# Side-chain changes in a minibinder against an Acaryochloris marina GNAT acetyltransferase

A phenylalanine on one of the target's strands marks the middle of this site, with hydrophobic helix residues to one side and polar loops nearby. The target is a GNAT-family acetyltransferase from Acaryochloris marina, and the binder is a 65-residue minibinder with two helices.

Target sequence: MRPAVGGDVEALFSIHRSAMHEYVDRIWGWDDDWQQNQFFKDFNLLNHCLAICKVDEPVGFVCFQSGPDAILIRTIELAKDYQGRGIANALFEQLIDVSEDSGKSIQLQVFKINDRARCLYERLGFVVIGQTEYHYQMEFRA

Starting binder: MKKNYKKQIYRFLKIQDEYRKSKEELAKNRKNMSEEEYKKEMEELEEKYRKKLEEFRKKLDNEDI

The two are predicted to dock like this:
Amino acid sequence: MRPAVGGDVEALFSIHRSAMHEYVDRIWGWDDDWQQNQFFKDFNLLNHCLAICKVDEPVGFVCFQSGPDAILIRTIELAKDYQGRGIANALFEQLIDVSEDSGKSIQLQVFKINDRARCLYERLGFVVIGQTEYHYQMEFRA
Amino acid sequence: MKKNYKKQIYRFLKIQDEYRKSKEELAKNRKNMSEEEYKKEMEELEEKYRKKLEEFRKKLDNEDI
Repeated sequence: MRPAVGGDVEALFSIHRSAMHEYVDRIWGWDDDWQQNQFFKDFNLLNHCLAICKVDEPVGFVCFQSGPDAILIRTIELAKDYQGRGIANALFEQLIDVSEDSGKSIQLQVFKINDRARCLYERLGFVVIGQTEYHYQMEFRA
Repeated sequence: MKKNYKKQIYRFLKIQDEYRKSKEELAKNRKNMSEEEYKKEMEELEEKYRKKLEEFRKKLDNEDI
């Protein structure tokens, strides 16, 4: 992994489309121009994200916001061809180690319709602590 | 170790924590600053944060899988 750079933005949006199109399309309908504009509008993307790379090519990314008591995962996304390979599981196991070392909880949101991700988080020890209209809010306490 | 995400996550979060704490310290002094002075200091903190991320990128030896 490495911090994301400006040159990554097109690759990261391609990953985002691949990972999120199904869920966004079912809930609101996917508008590619709108989605691309929103993604590029988040100018701080580079400052909050680590790119997961294979030979310098991004195949995923994770965006964090570190607070005094919690690590907020704003998003975690893998390209479709890299899903189901244990990459997310390995990432979260090491995030849990960091959480335990720092005494900070880990918080995230997951689409209510994304059963696979929610089941993964529950297996890892995350519990639902709340919800919004389209998401469950989940937390791992160290 | 083939996938060492922990070390890179820890470095990244440390840089974020330093940036957050610097912003909090600046906010404590907000009432003693003009709007222009406050904006300038915030821009300097953001630039320092970006430089630390660039240094982190330059030091990476390992390939992710």

All structures and binding effects described here were computed, and would need confirming by experiment.

At the start, the binder's first helix lay across that phenylalanine, target F64, and its second helix met target P3, V5 and N47. Each candidate was made from the current lead and compared with it.

1. Changing R to V at position 20 and L to I at position 60 decreased predicted affinity. Binder R20 had hydrogen-bonded to the backbone of target S66 and lain against G67 and P68, whereas the short valine only grazed S66. Position 60 still touched target R2, so the lost reach at 20 seemed the likelier cause.

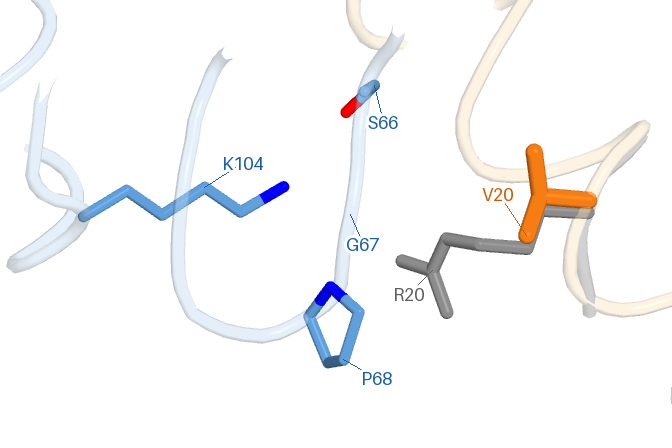
R to V at position 20 beside target S66, G67, P68 and K104, with the old side chain gray, the new one orange and target residues blue. Each close-up shows one of several predicted models, with close polar atoms joined by dashes; the text counts only contacts that most of the models share.

2. With Y to E at position 5, D to T at position 17 and R to L at position 57, the candidate ranked far lower. It could not be placed reliably on the target. Binder Y5 had rested on target M1, L91 and Q94, a largely nonpolar surface ill suited to a carboxylate. However, the salt bridge from binder D17 to target K104 and the backbone hydrogen bonds made by binder R57 were also given up.

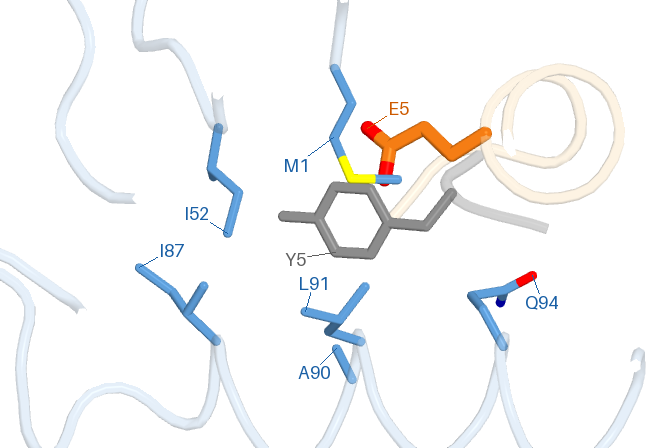
Y to E at position 5, with target M1, I52, I87, A90, L91 and Q94.

3. Predicted affinity increased with Y to E at position 10 and L to T at position 60, making this the current lead. The glutamate lay against target V98, which the tyrosine had only brushed, although it brought a like charge near target D101. The threonine kept the contact with target R2. Binder L53 and F56 gained target P3 and L50 respectively, so better seating of the second helix may have helped.

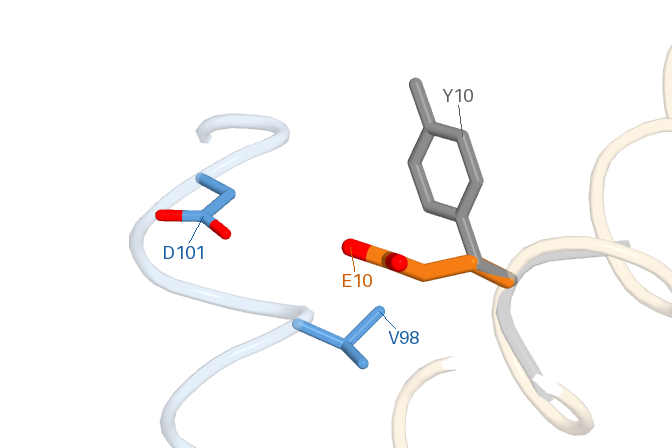
Y to E at position 10, with target V98 and D101.

4. The combination of N to G at position 4, Q to K at position 16 and D to A at position 64 ranked much lower. Binder Q16 had hydrogen-bonded to the backbone of target F64 and S66, while lysine bonded to H48 instead. Alanine gave up the aspartate's contacts with target M1, I52 and C53, and position 4 remained marginal. Binder R20 also lost its bond to target S66, suggesting that the grip on this loop had loosened.

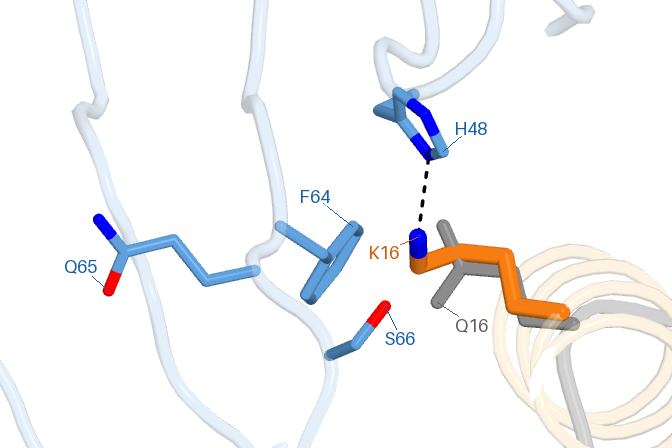
Q to K at position 16, with target H48, F64, Q65 and S66.

5. D to N at position 17, together with R to F at position 20, ranked lower. Asparagine kept the hydrogen bond to target S66 but, being neutral, could not form the salt bridge with K104. Phenylalanine left the target's S66 loop for H48, and that contact apparently did not repay the polar ones lost.

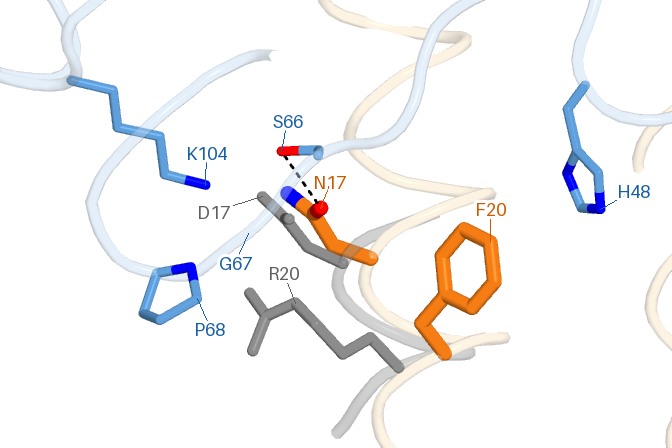
R to F at position 20 and D to N at position 17, with target H48, S66, G67, P68 and K104.

6. Predicted affinity also decreased for D to E at position 17 with R to T at position 20. This time position 17 kept both its bond to target S66 and its bridge to K104. The threonine made no lasting contact, and binder Q16 let go of target S66. Retaining the acid was not enough, which again pointed to the arginine.

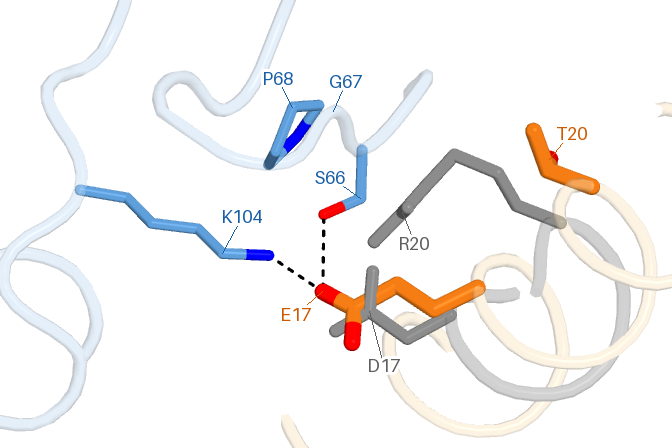
D to E at position 17 and R to T at position 20, with target S66, G67, P68 and K104.

7. A large decrease in predicted affinity followed E to M at position 10, L to W at position 13 and R to G at position 57. Methionine still touched target V98, but the bulky tryptophan left target F64 and lay against I71, V98 and S102. Glycine lost nearly all of the arginine's hold on the target's N-terminal stretch and may have weakened the binder's second helix.

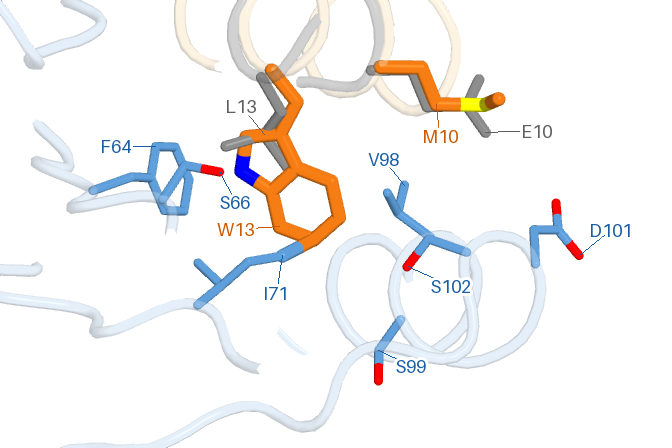
L to W at position 13 and E to M at position 10, with target F64, S66, I71, V98, S99, D101 and S102.

8. The candidate with K to Y at position 3, I to L at position 9 and L to V at position 13 ranked higher and became the current lead. Where lysine had hardly touched the target, tyrosine hydrogen-bonded to the backbone of target R85 and covered G86, I87 and A90. Binder L9 added target L91 and Q94 while giving up V98, and binder V13 took up V98 while keeping F64. The hydrophobic surface seemed better covered, though the gain could not be assigned to one change.

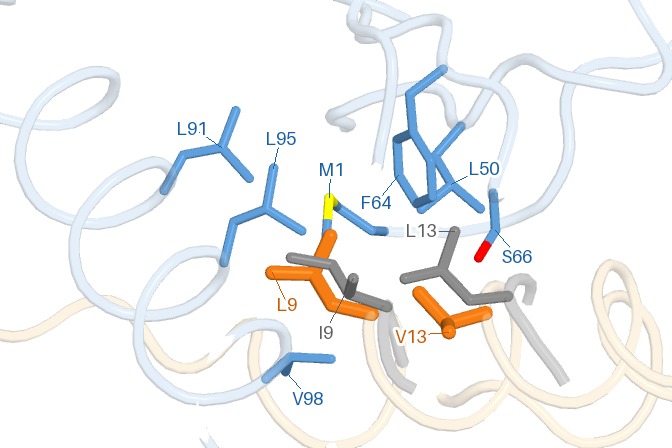
I to L at position 9 and L to V at position 13, with target M1, L50, F64, S66, L91, L95 and V98.

9. Y to F at position 49, D to N at position 64 and I to V at position 65 left predicted affinity about the same, and were not kept. Phenylalanine traded a hydrogen bond to the backbone of target N47 for contact with H48. The binder's last two residues lost their hold on target I52 through V55, V59, Y82 and I87, so the tail may have contributed less than its contacts suggested.

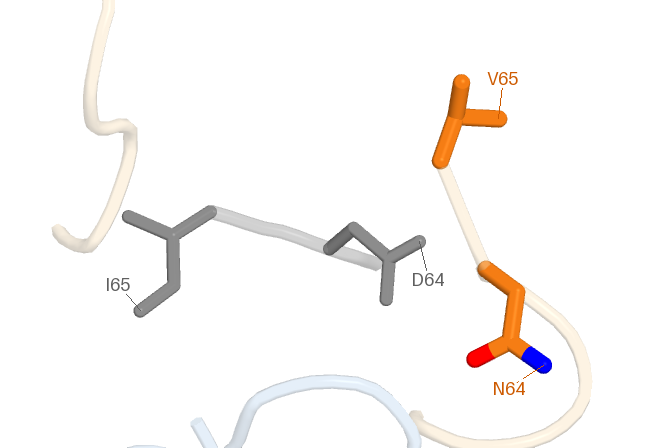
I to V at position 65 and D to N at position 64, with the old binder laid onto the new pose and no target residue near enough to draw.

10. Y to Q at position 5, R to I at position 20 and L to Y at position 53 ranked far lower. No dependable pose emerged to explain it. The candidate had removed the ring lying on target M1, I87, A90 and L91, removed the arginine at the target's S66 loop, and put a larger residue where leucine met target P3 and N47.

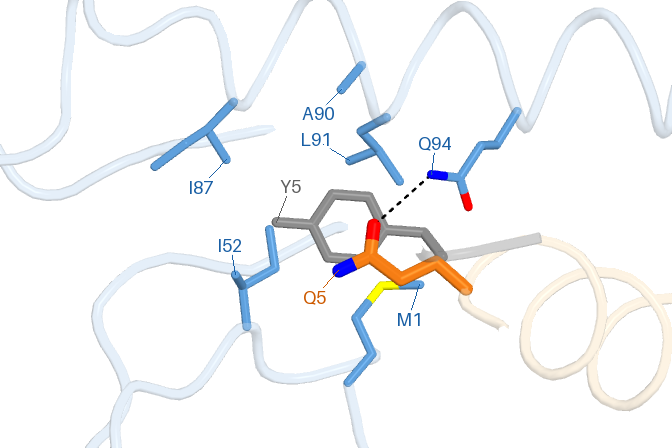
Y to Q at position 5, with target M1, I52, I87, A90, L91 and Q94.

11. After F to L at position 12 and R to Y at position 57, the ranking was essentially unchanged and the current lead stood. Leucine lost target H48 and C49 but held L50 and F64, perhaps the contacts that mattered most. Tyrosine covered target R2, P3 and V5 as arginine had, suggesting that position 57 did not need a charge.

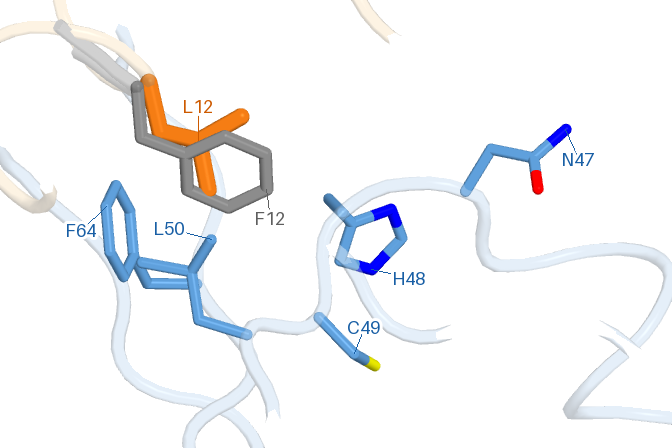
F to L at position 12, with target N47, H48, C49, L50 and F64.

12. Predicted affinity decreased sharply with L to G at position 9, F to I at position 12 and F to V at position 56. The binder had no reliable placement. All three changes shrank side chains that had covered the hydrophobic patch around target L50, F64 and L95. Glycine at 9 was probably especially costly, since it removed a central side chain and favors helix poorly.

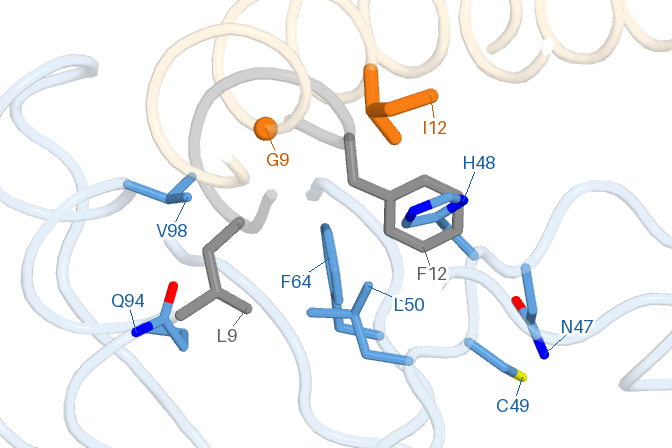
L to G at position 9 and F to I at position 12, with target N47, H48, C49, L50, F64, Q94 and V98.

13. Y to K at position 3, T to V at position 60 and I to V at position 65 made no clear difference to the ranking, and were set aside. Lysine lost the ring's contacts with target R85 through I87 and A90, keeping a backbone bond to Q94. Valine at 60 still met target R2, and valine at 65 stayed on target V59, Y82 and I87. Binder N62 gained backbone bonds to target V55 and D56, so either these compensated or the tyrosine was dispensable.

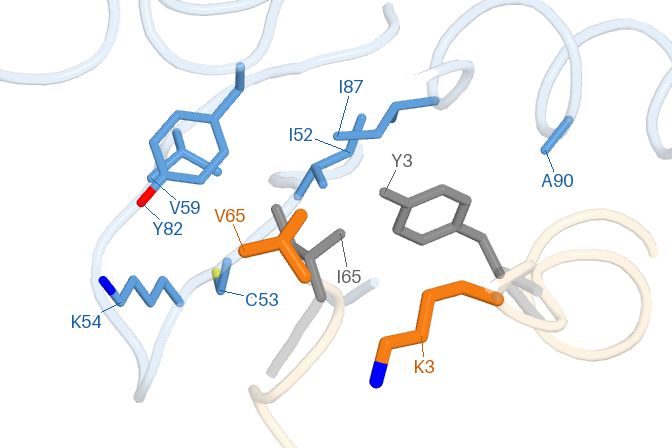
I to V at position 65 and Y to K at position 3, with target I52, C53, K54, V59, Y82, I87 and A90.

14. The ranking held level with Y to F at position 5, F to Q at position 12 and L to F at position 53, so the current lead stayed. Binder F5 kept the tyrosine's contacts and added target I52, implying that the ring mattered more than the hydroxyl. Glutamine still lay on target L50 and F64 and bonded to the backbone of N47. Binder F53 kept target N47 but lost P3.

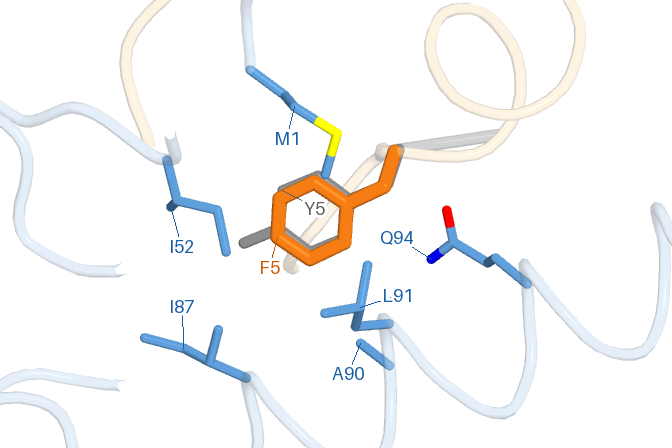
Y to F at position 5, with target M1, I52, I87, A90, L91 and Q94.

15. Combining Y to F at position 5, Y to F at position 49 and D to N at position 64 gave about the same predicted affinity, and the candidate was not adopted. Binder F5 again reached target I52, and binder F49 touched target N47 and H48. Asparagine preserved the aspartate's contacts with target K54 and V55. Neither the two hydroxyls nor the charge appeared essential.

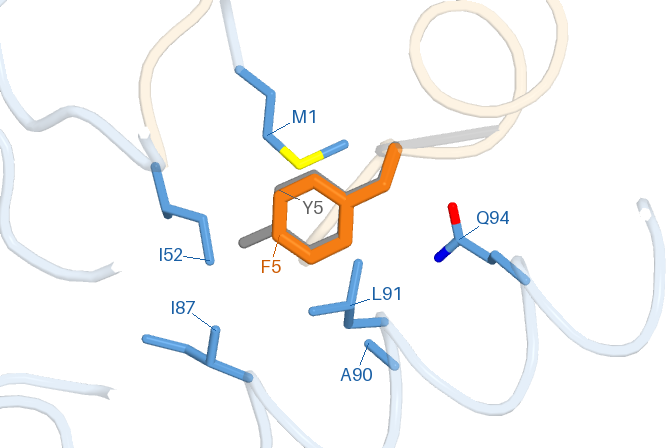
Y to F at position 5, shown against target M1, I52, I87, A90, L91 and Q94.

16. With Y to F at position 49, K to S at position 52 and D to N at position 64, predicted affinity increased, giving a new current lead. Binder F49 and Q16 both gained target H48. Binder N64 only grazed target C53, while binder N62 settled against target R2 and C53. The changes at 49 and 64 had twice appeared together without a gain, which hinted at the serine. Yet position 52 had no lasting target contact before or after, so the contacts left the improvement unexplained.

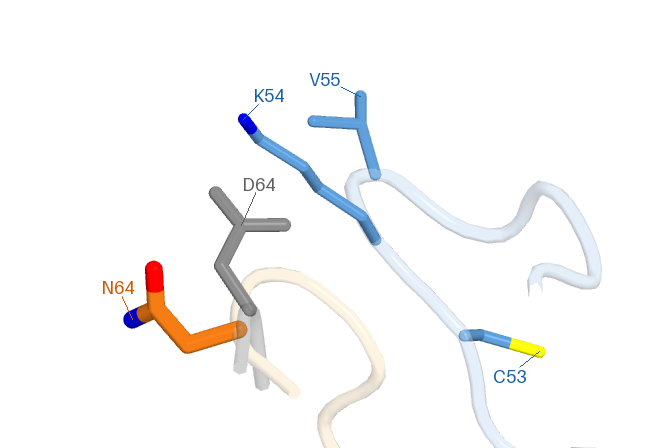
D to N at position 64, with target C53, K54 and V55.

17. F to L at position 12, R to K at position 20 and L to A at position 53 ranked much lower. Leucine held target H48, L50 and F64, and had been tolerated in candidate 11. Lysine kept the positive charge but only brushed target S66, suggesting that arginine's reach and hydrogen bonding were what counted. Alanine lost target P3, which may have added to the cost.

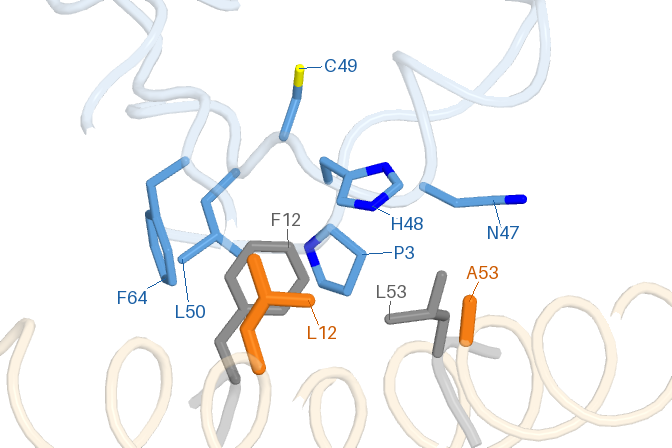
F to L at position 12 and L to A at position 53, with target P3, N47, H48, C49, L50 and F64.

18. Predicted affinity decreased with R to M at position 20, F to Y at position 49 and I to Y at position 65. Methionine could not replace the arginine's hydrogen bond to target S66. Binder Y49 regained its bond to target N47 but lost H48. The terminal tyrosine left the patch at target V59, Y82 and I87, though candidate 9 had lost that patch without a clear penalty.

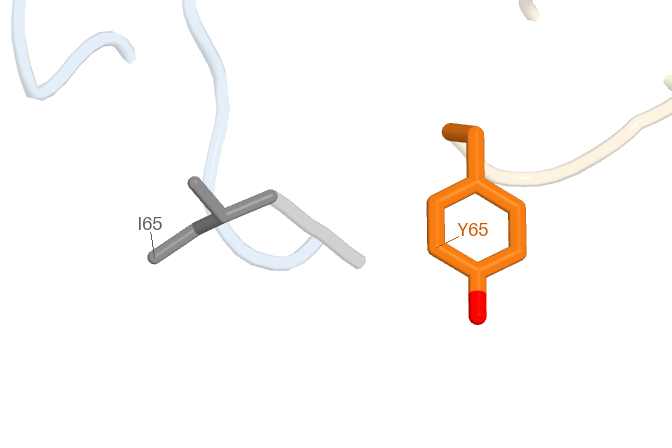
I to Y at position 65, with the old binder laid onto the new pose and no target residue near enough to draw.

19. The candidate carrying F to Y at position 12 and V to T at position 13 ranked lower. Tyrosine added hydrogen bonds to the backbone of target N47, H48 and C49. Threonine, however, made only glancing contact with target F64 and V98, and binder Q16 lost its packing against target H48 and F64. A hydroxyl at 13 may have suited that hydrophobic spot poorly, and the extra hydrogen bonds brought no net gain.

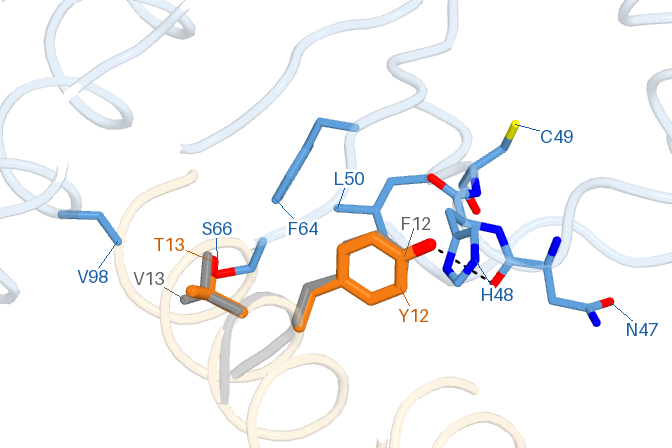
F to Y at position 12 and V to T at position 13, with target N47, H48, C49, L50, F64, S66 and V98.

Candidate 16 was the best overall, ranking far higher than the start with a confidently predicted interface. It carried Y3, L9, E10, V13, F49, S52, T60 and N64, accumulated from candidates 3, 8 and 16.

Final binder: MKYNYKKQLERFVKIQDEYRKSKEELAKNRKNMSEEEYKKEMEELEEKFRKSLEEFRKKTDNENI

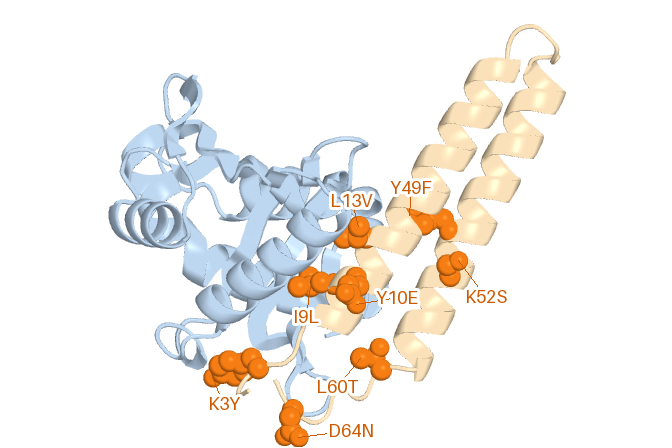
The final complex, with the target pale blue, the binder pale orange and the side chains that differ from the start as orange spheres.

Since every candidate combined changes, the preferences at individual positions are inferences. The predictions favor a hydrophobic core made of an aromatic ring at binder position 5, leucine at 9 and a modest aliphatic residue at 13, covering target M1, F64, I87, L91, L95 and V98. Position 12 should reach target L50 and F64, which phenylalanine, leucine and glutamine all did.

At the polar edge, they favor binder Q16, D17 and R20 around target S66, with the acid paired to target K104. Every candidate that replaced R20 ranked lower, even with lysine. On the second helix, they favor substantial side chains at 53, 56 and 57 against the target's N-terminal stretch, N47 and L50. Positions 3 and 60 and the binder's tail appeared more forgiving. The changes to avoid are those that shorten R20, put glycine at 9 or 57, replace the ring at 5 with a polar side chain, or make position 13 bulky or polar.